Nanobody variants against a Neisseriaceae Imm33 domain protein

A phenylalanine on one of the target's strands is the landmark of this site, with other hydrophobic side chains around it and a short acidic helix nearby. The target is an immunity protein Imm33 domain-containing protein from Neisseriaceae, possibly just one domain of it.

Target sequence: MNAFAQALSSALDRCIATNTVAKQNRPVGFLYREAPVFENDSGWRFFSGDETDEYTDDPDNFSIVSLADIAKTNPETAALLSQPEGSAWELAEDGTFQTVADWQPQD

Starting nanobody: EVQLLESGGGLVQPGGSLRLSCAASGFLFVLYPMSWVRQAPGKGPEWVSGIRSIRGKTYYADSVQGRFTISRDNSKNTLYLQMNSLRAEDTAVYYCARESSGAFEDYGGPLDYLSRGQGTLVTVSS

Predicted structure:
């Protein structure tokens, strides 16, 4: 089962995304990984990057979704999803994701 | 069932420090803005400080700015308030509150929160 537990530990197969990404299908423009906080949580958090502060203040503007679904609609993020907790990435003007140094969720 | 349990209150001298904690359960803590609200004896409730969900930006009432620090640990479902340079006028019951909105910039913070705890008493007296 440790290979099988890792298949079930696709238990890290969920994430939180703003509804601009999860429901409106806007491209991911910012993502970060924190410690898991719910069952099957990968710790990944996805944003289109253009959300106002007011938008992200409302819990109803977020969804728990499949990490695979995000990767399917945002294939550029798929290579980043093995990165550890504390990782943060933003889409640069050249279309590539760049690390965000010293980023904290409270910033 | 939503539960918020404050702790860390007590008697402290002016100029002293206390750290309040709020243990949260029964909801997805990471998604909710949280705040501290206090109520002094014989007075109405007063919003003290707020912290946004996910991105965690912090906000303070003018009366506590520079003395108090709000923080959260989403992996432990815990909200904190570090209180330094305490004054007699900080004496109050302090409540942890789950907010429906993190729009703290417009009016300091809503007093119409979704839920709150039973509170912890802070007494600042010589």
């Amino acid at each position: 089962m440790n290979a099988f537990a890792q298949a079930l530990s696709s238990a890290l197969d969920r994430c939180i995304a703003t509804n601009t990404v999860a429901k409106q299908n806007r491209p991911v423009g910012f993502l970060y990984r924190e410690a898991p906080v719910f069952e099957n949580d990968s710790g990944w958090r996805f944003f289109s990057g253009d959300e106002t502060d007011e938008y992200t203040d409302d819990p109803d503007n977020f969804s728990i979704v499949s990490l695979a679904d995000i990767a399917k609609t945002n294939p550029e993020t798929a290579a980043l999803l093995s990165q550890p907790e504390g990782s943060a990435w933003e889409l640069a003007e050249d279309g590539t994701f760049q690390t965000v140094a010293d980023w904290q969720p409270q910033d | 069932e939503v539960q918020l349990l404050e702790s860390g209150g007590g008697l402290v001298q002016p100029g002293g420090s206390l750290r309040l904690s709020c243990a949260a359960s029964g909801f997805l803590f990471v998604l909710y803005p949280m705040s501290w609200v206090r109520q002094a004896p014989g007075k109405g409730p007063e919003w003290v400080s707020g912290i946004r969900s996910i991105r965690g930006k912090t906000y303070y009432a003018d009366s506590v700015q520079g003395r108090f620090t709000i923080s959260r640990d989403n992996s432990k479902n815990t909200l904190y308030l570090q209180m330094n340079s305490l004054r007699a006028e900080d004496t109050a019951v302090y409540y942890c509150a789950r907010e429906s909105s993190g729009a703290f910039e417009d009016y300091g913070g809503p007093l119409d929160y979704l839920s709150r705890g039973q509170g912890t008493l802070v007494t600042v007296s010589s």

All structures and binding effects here are computed, not measured, and may be mistaken. Numbering runs sequentially along each chain, not by an antibody scheme.

At the start, the binder's L31 in CDR1 and I54 in CDR2 both rest on that phenylalanine, target F62, while binder R52 forms salt bridges with target D53 and D57 on the helix. Each step makes one or two swaps in the incumbent, the best binder so far.

Step 1 swaps G to D at position 56 in CDR2, where the glycine grazes target P105 and Q106. Predicted binding is much weaker, and the variant has no reliable pose. A charged side chain may fit poorly beside the target's tail, which ends in the acidic D107.

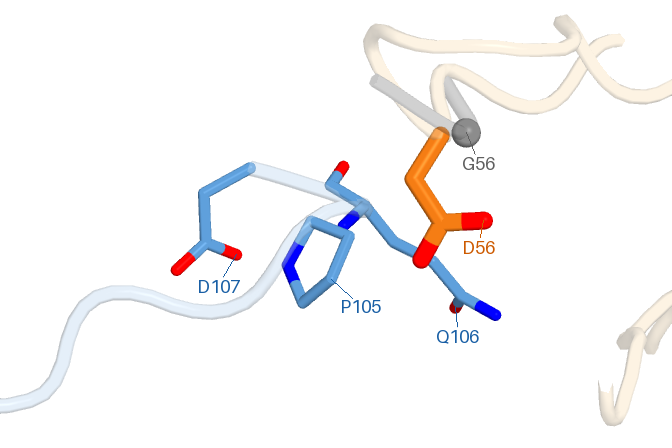
G to D at 56 overlaid on the incumbent's pose, with the old residue gray, the new one orange, and target P105, Q106 and D107 blue. These views use one predicted model apiece and draw its polar contacts as dashes; the description keeps to bonds found in a majority of the models.

Step 2 combines S to A at position 53 with S to F at position 101 in CDR3. S53 hydrogen bonds to the backbone of target T56, and S101 just brushes target D57. The pair ranks higher and becomes the incumbent. A53 has no steady partner, but F101 lies against target E54, D57 and D58. Binder R55 also picks up target F30, while binder L28 loses target F38. Broader coverage of the helix may outweigh the lost hydrogen bond, though neither swap is tested alone.

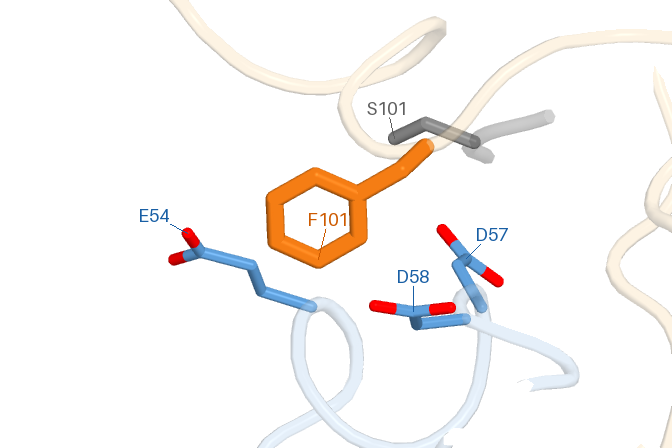
S to F at 101, with target E54, D57 and D58.

Step 3 swaps I to M at position 54 and F to R at position 101. I54 contacts target Y32, F47 and F62, with a backbone hydrogen bond to that tyrosine, while F101 covers the three acidic residues. This comes out ahead in the prediction, and both swaps carry forward. M54 sits against target R45, F47 and F62, and R101 meets target D58 and forms a salt bridge with D60. Either a more adaptable hydrophobic chain or the new charge pair could be responsible.

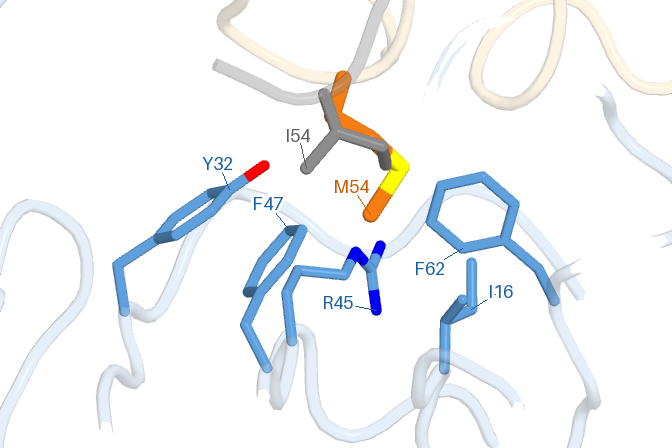
I to M at 54, with target Y32, R45, F47 and F62.

Step 4 swaps R to E at position 55, where the arginine lies against target Y32 and W103. This is expected to hurt badly, and no dependable pose emerges. Arginine's long, flat-ended cation suits aromatic rings, and glutamate is probably a poor substitute.

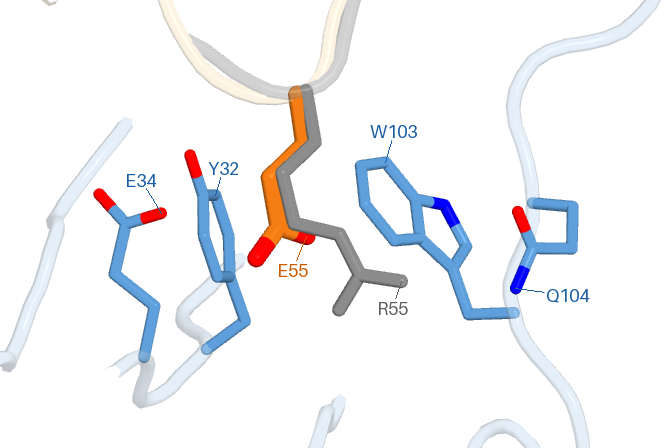
R to E at 55, overlaid beside target Y32, E34 and W103.

Step 5 pairs L to Q at position 31 with M to E at position 54. L31 touches target I16, P59 and F62, and M54 touches target R45, F47 and F62. The variant ranks far lower and cannot be placed with confidence. Making both partners of F62 polar likely undoes the hydrophobic center of the interface.

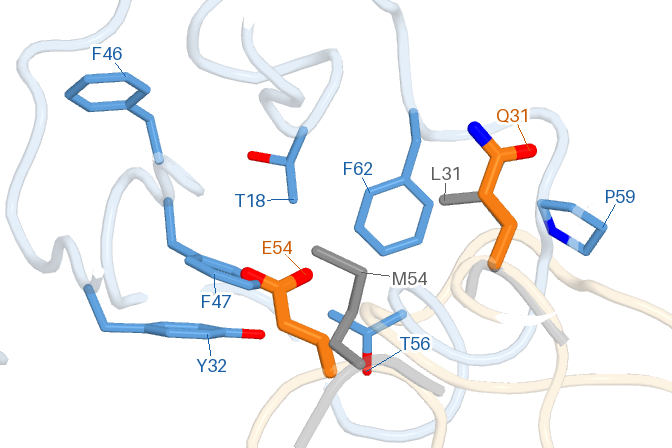
L to Q at 31 and M to E at 54, overlaid near target F47, P59 and F62.

Step 6 swaps R to P at position 101, replacing the residue that contacts target D58 and pairs with D60. Predicted binding is much stronger, making this the new incumbent. P101 nestles against target D57 and D58. Elsewhere, binder K57 gains a salt bridge with target D53, and binder E105 meets target E54 despite their like charges. Proline restricts the backbone, so it may hold CDR3 in a shape that fits the helix.

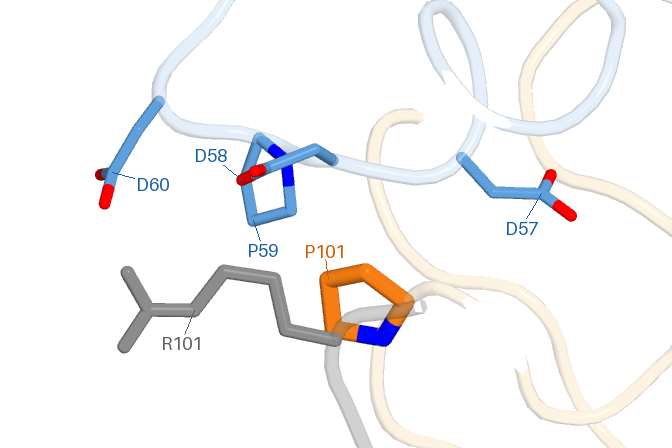
R to P at 101, with target D57, D58, P59 and D60.

Step 7 swaps M to K at position 54 and P to N at position 101. In the incumbent, M54 rests on target R45 and F62, and P101 on target D57 and D58. The result comes out far behind in the prediction. The binder adopts a different pose, where K54 contacts target V37 and pairs with E34 but sits near the positive R45, and N101 has no steady contact. Lysine may be avoiding the hydrophobic patch, though losing proline could also matter.

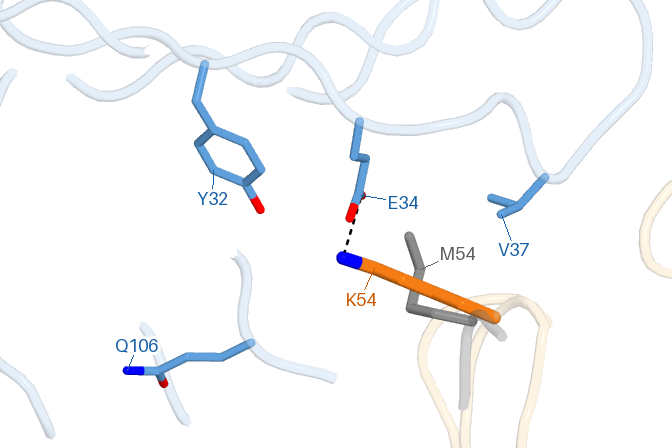
M to K at 54, with the incumbent overlaid on the variant's pose near target Y32, E34 and V37.

Step 8 changes CDR1, with L to W at position 31 and Y to L at position 32. Both old residues touch target P59, and L31 also reaches target F62. The combination is predicted to be very harmful, leaving no trustworthy pose. Tryptophan may be too bulky, or leucine may not replace a ring lying against proline.

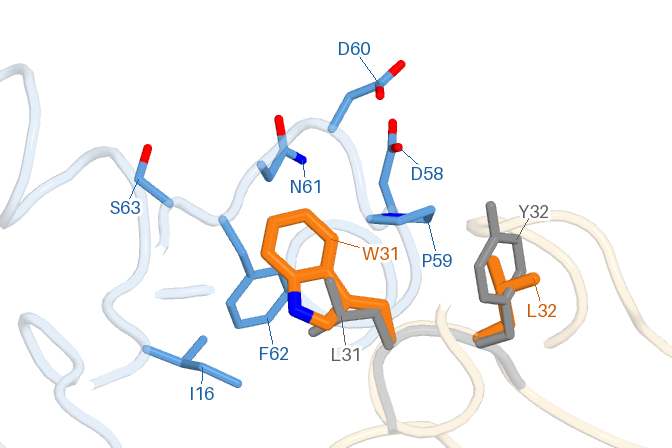
L to W at 31 and Y to L at 32, overlaid near target I16, P59 and F62.

Step 9 swaps E to G at position 105, where the glutamate leans on target E54 and sits near the like charges of both E54 and D57. It ranks lower. G105 makes no steady contact, and although binder M54 gains target F47, there are losses along the helix. Target D57 loses its packing with binder R52 and its backbone hydrogen bond with binder A53, and target E54 loses its hydrogen bond with binder Y107. Glycine may loosen CDR3 enough to outweigh any relief from repulsion.

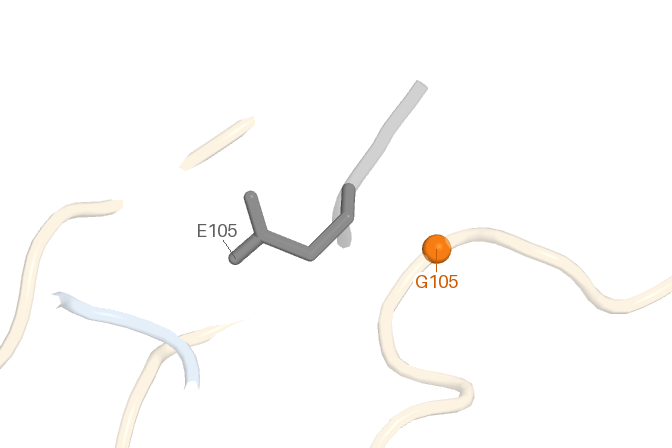
E to G at 105, with the incumbent overlaid on the variant's pose and no target residue near enough to draw.

Step 10 combines M to L at position 54 with P to N at position 101, replacing the partners of target R45 and F62 and of target D57 and D58. Predicted binding is much weaker. L54 still reaches target F47 and F62, but N101 only skims target D57, and binder A53 and K57 lose their bonds to the helix. Since leucine keeps a hydrophobic contact, the missing proline is a plausible cause, though the swaps are not separated.

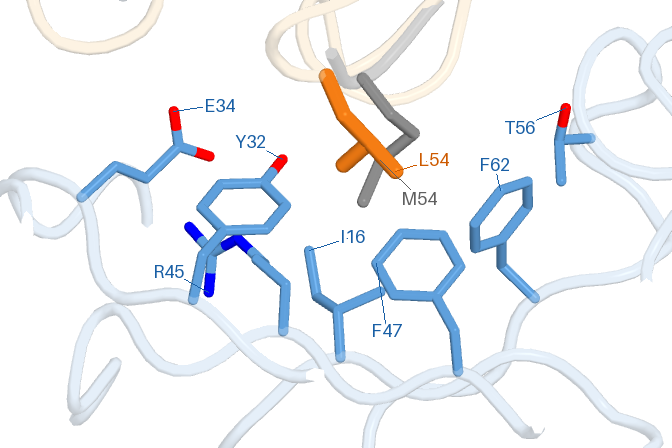
M to L at 54, with target R45, F47 and F62.

Step 11 swaps R to N at position 52 and K to R at position 57. R52 forms salt bridges with target D53 and D57, and K57 with target D53. The variant ranks far lower and has no convincing pose. Position 57 stays positive, so the lost charge at 52 is the likelier explanation, but arginine's different shape could contribute.

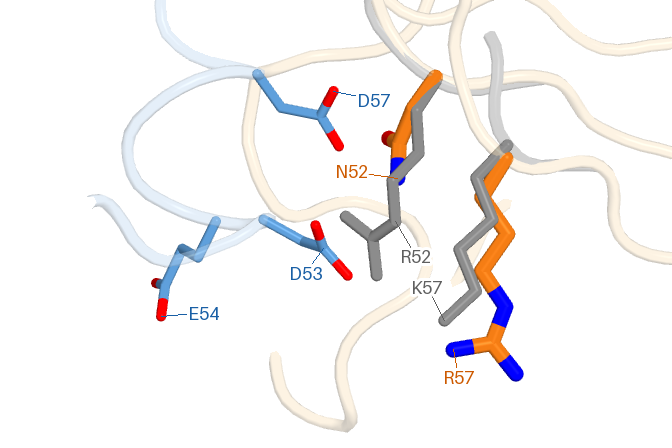
R to N at 52 and K to R at 57, overlaid beside target D53, E54 and D57.

Step 12 swaps K to D at position 57, whose lysine pairs with target D53. This is expected to hurt greatly, and the binder finds no reliable placement. The reversal presumably turns attraction to the acidic helix into repulsion.

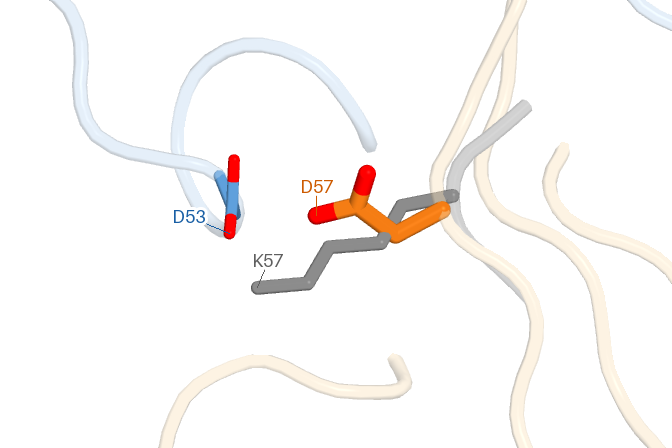
K to D at 57, overlaid beside target D53.

Step 13 pairs Y to F at position 32 with G to S at position 56. Binder Y32 rests on target P59, and G56 lightly touches target Q106. The pair comes out behind in the prediction. F32 keeps the proline contact and S56 presses on Q106, while binder M54 gains target F47 and binder R55 loses target Y32. A side chain at 56 may shift CDR2, though the missing hydroxyl at 32 cannot be excluded.

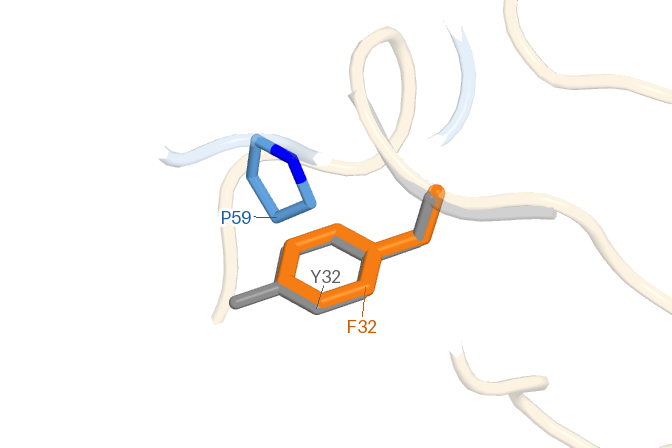
Y to F at 32, with target P59.

Step 14 swaps M to I at position 54 and Y to S at position 107. M54 contacts target R45 and F62, while Y107 lies against target E54 and hydrogen bonds to it. Together they are predicted to be harmful. I54 meets target F47 and F62, S107 has no steady partner, and binder R55 again loses target Y32. The cost could come from a looser hold on the helix, a shift in CDR2, or both.

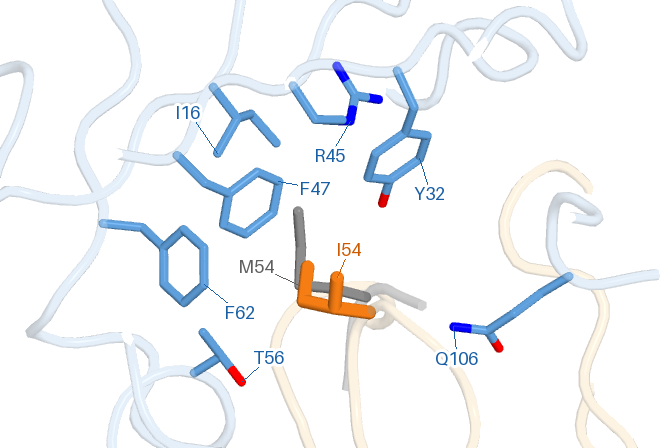
M to I at 54, with target Y32, R45, F47 and F62.

Step 15 swaps G to N at position 102, a CDR3 glycine in glancing contact with target E54. It ranks far lower, with no dependable pose. So slight a contact does not explain the drop, but the loop may need glycine's small size or backbone freedom.

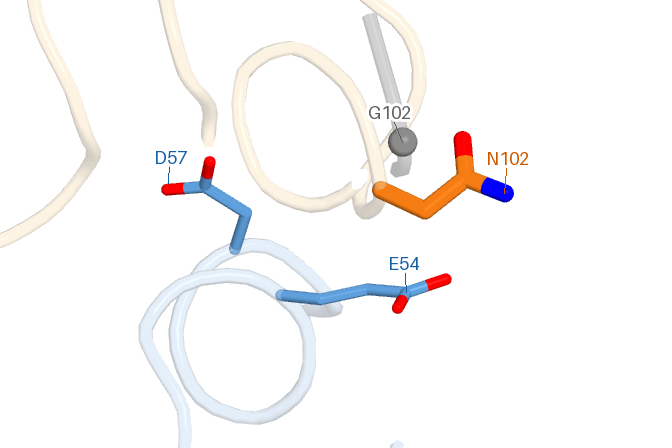
G to N at 102, overlaid beside target E54 and D57.

Step 16 swaps R to G at position 55, the arginine lying on target Y32 and W103. Predicted binding is much weaker, and the pose is uncertain. Alongside step 4, this suggests that the arginine itself matters, since removing it is costly even without adding a negative charge.

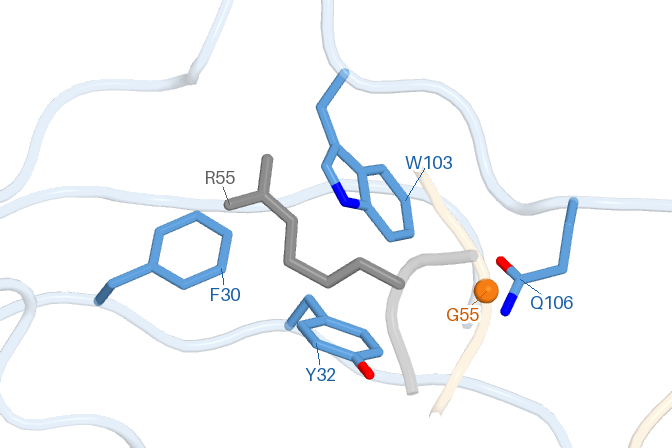
R to G at 55, overlaid near target F30, Y32 and W103.

The best design overall is the one from step 6, which ranks far higher than the start and has a confidently predicted interface. It carries S to A at position 53, I to M at position 54 and S to P at position 101.

Final nanobody: EVQLLESGGGLVQPGGSLRLSCAASGFLFVLYPMSWVRQAPGKGPEWVSGIRAMRGKTYYADSVQGRFTISRDNSKNTLYLQMNSLRAEDTAVYYCARESPGAFEDYGGPLDYLSRGQGTLVTVSS

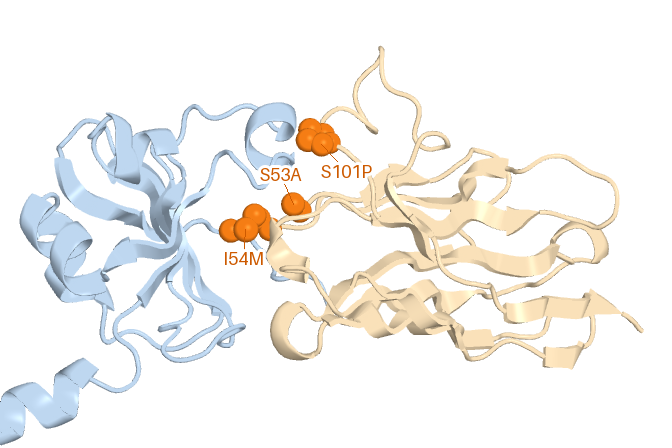
The whole final complex, with the target pale blue, the binder pale orange and the side chains that differ from the start as orange spheres.

The predictions favor a binder that covers target F62 with moderately sized hydrophobic side chains, leucine at 31 and methionine at 54, and sets a tyrosine at 32 against target P59, although these positions change only in paired swaps. They favor arginine at 55 for target Y32 and W103, and positive charges at 52 and 57 facing the acidic helix. In CDR3, proline at 101 is the clearest single gain, with binder E105 and Y107 resting on target E54.

The things to avoid, by these predictions, are acidic swaps at binder positions 54 through 57, lysine at 54, side chains in place of the glycines at 56 and 102, and glycine at 55 or 105. Charge matching seems a useful guide where CDR2 meets the helix, whereas in CDR3 loop shape appears to count for more.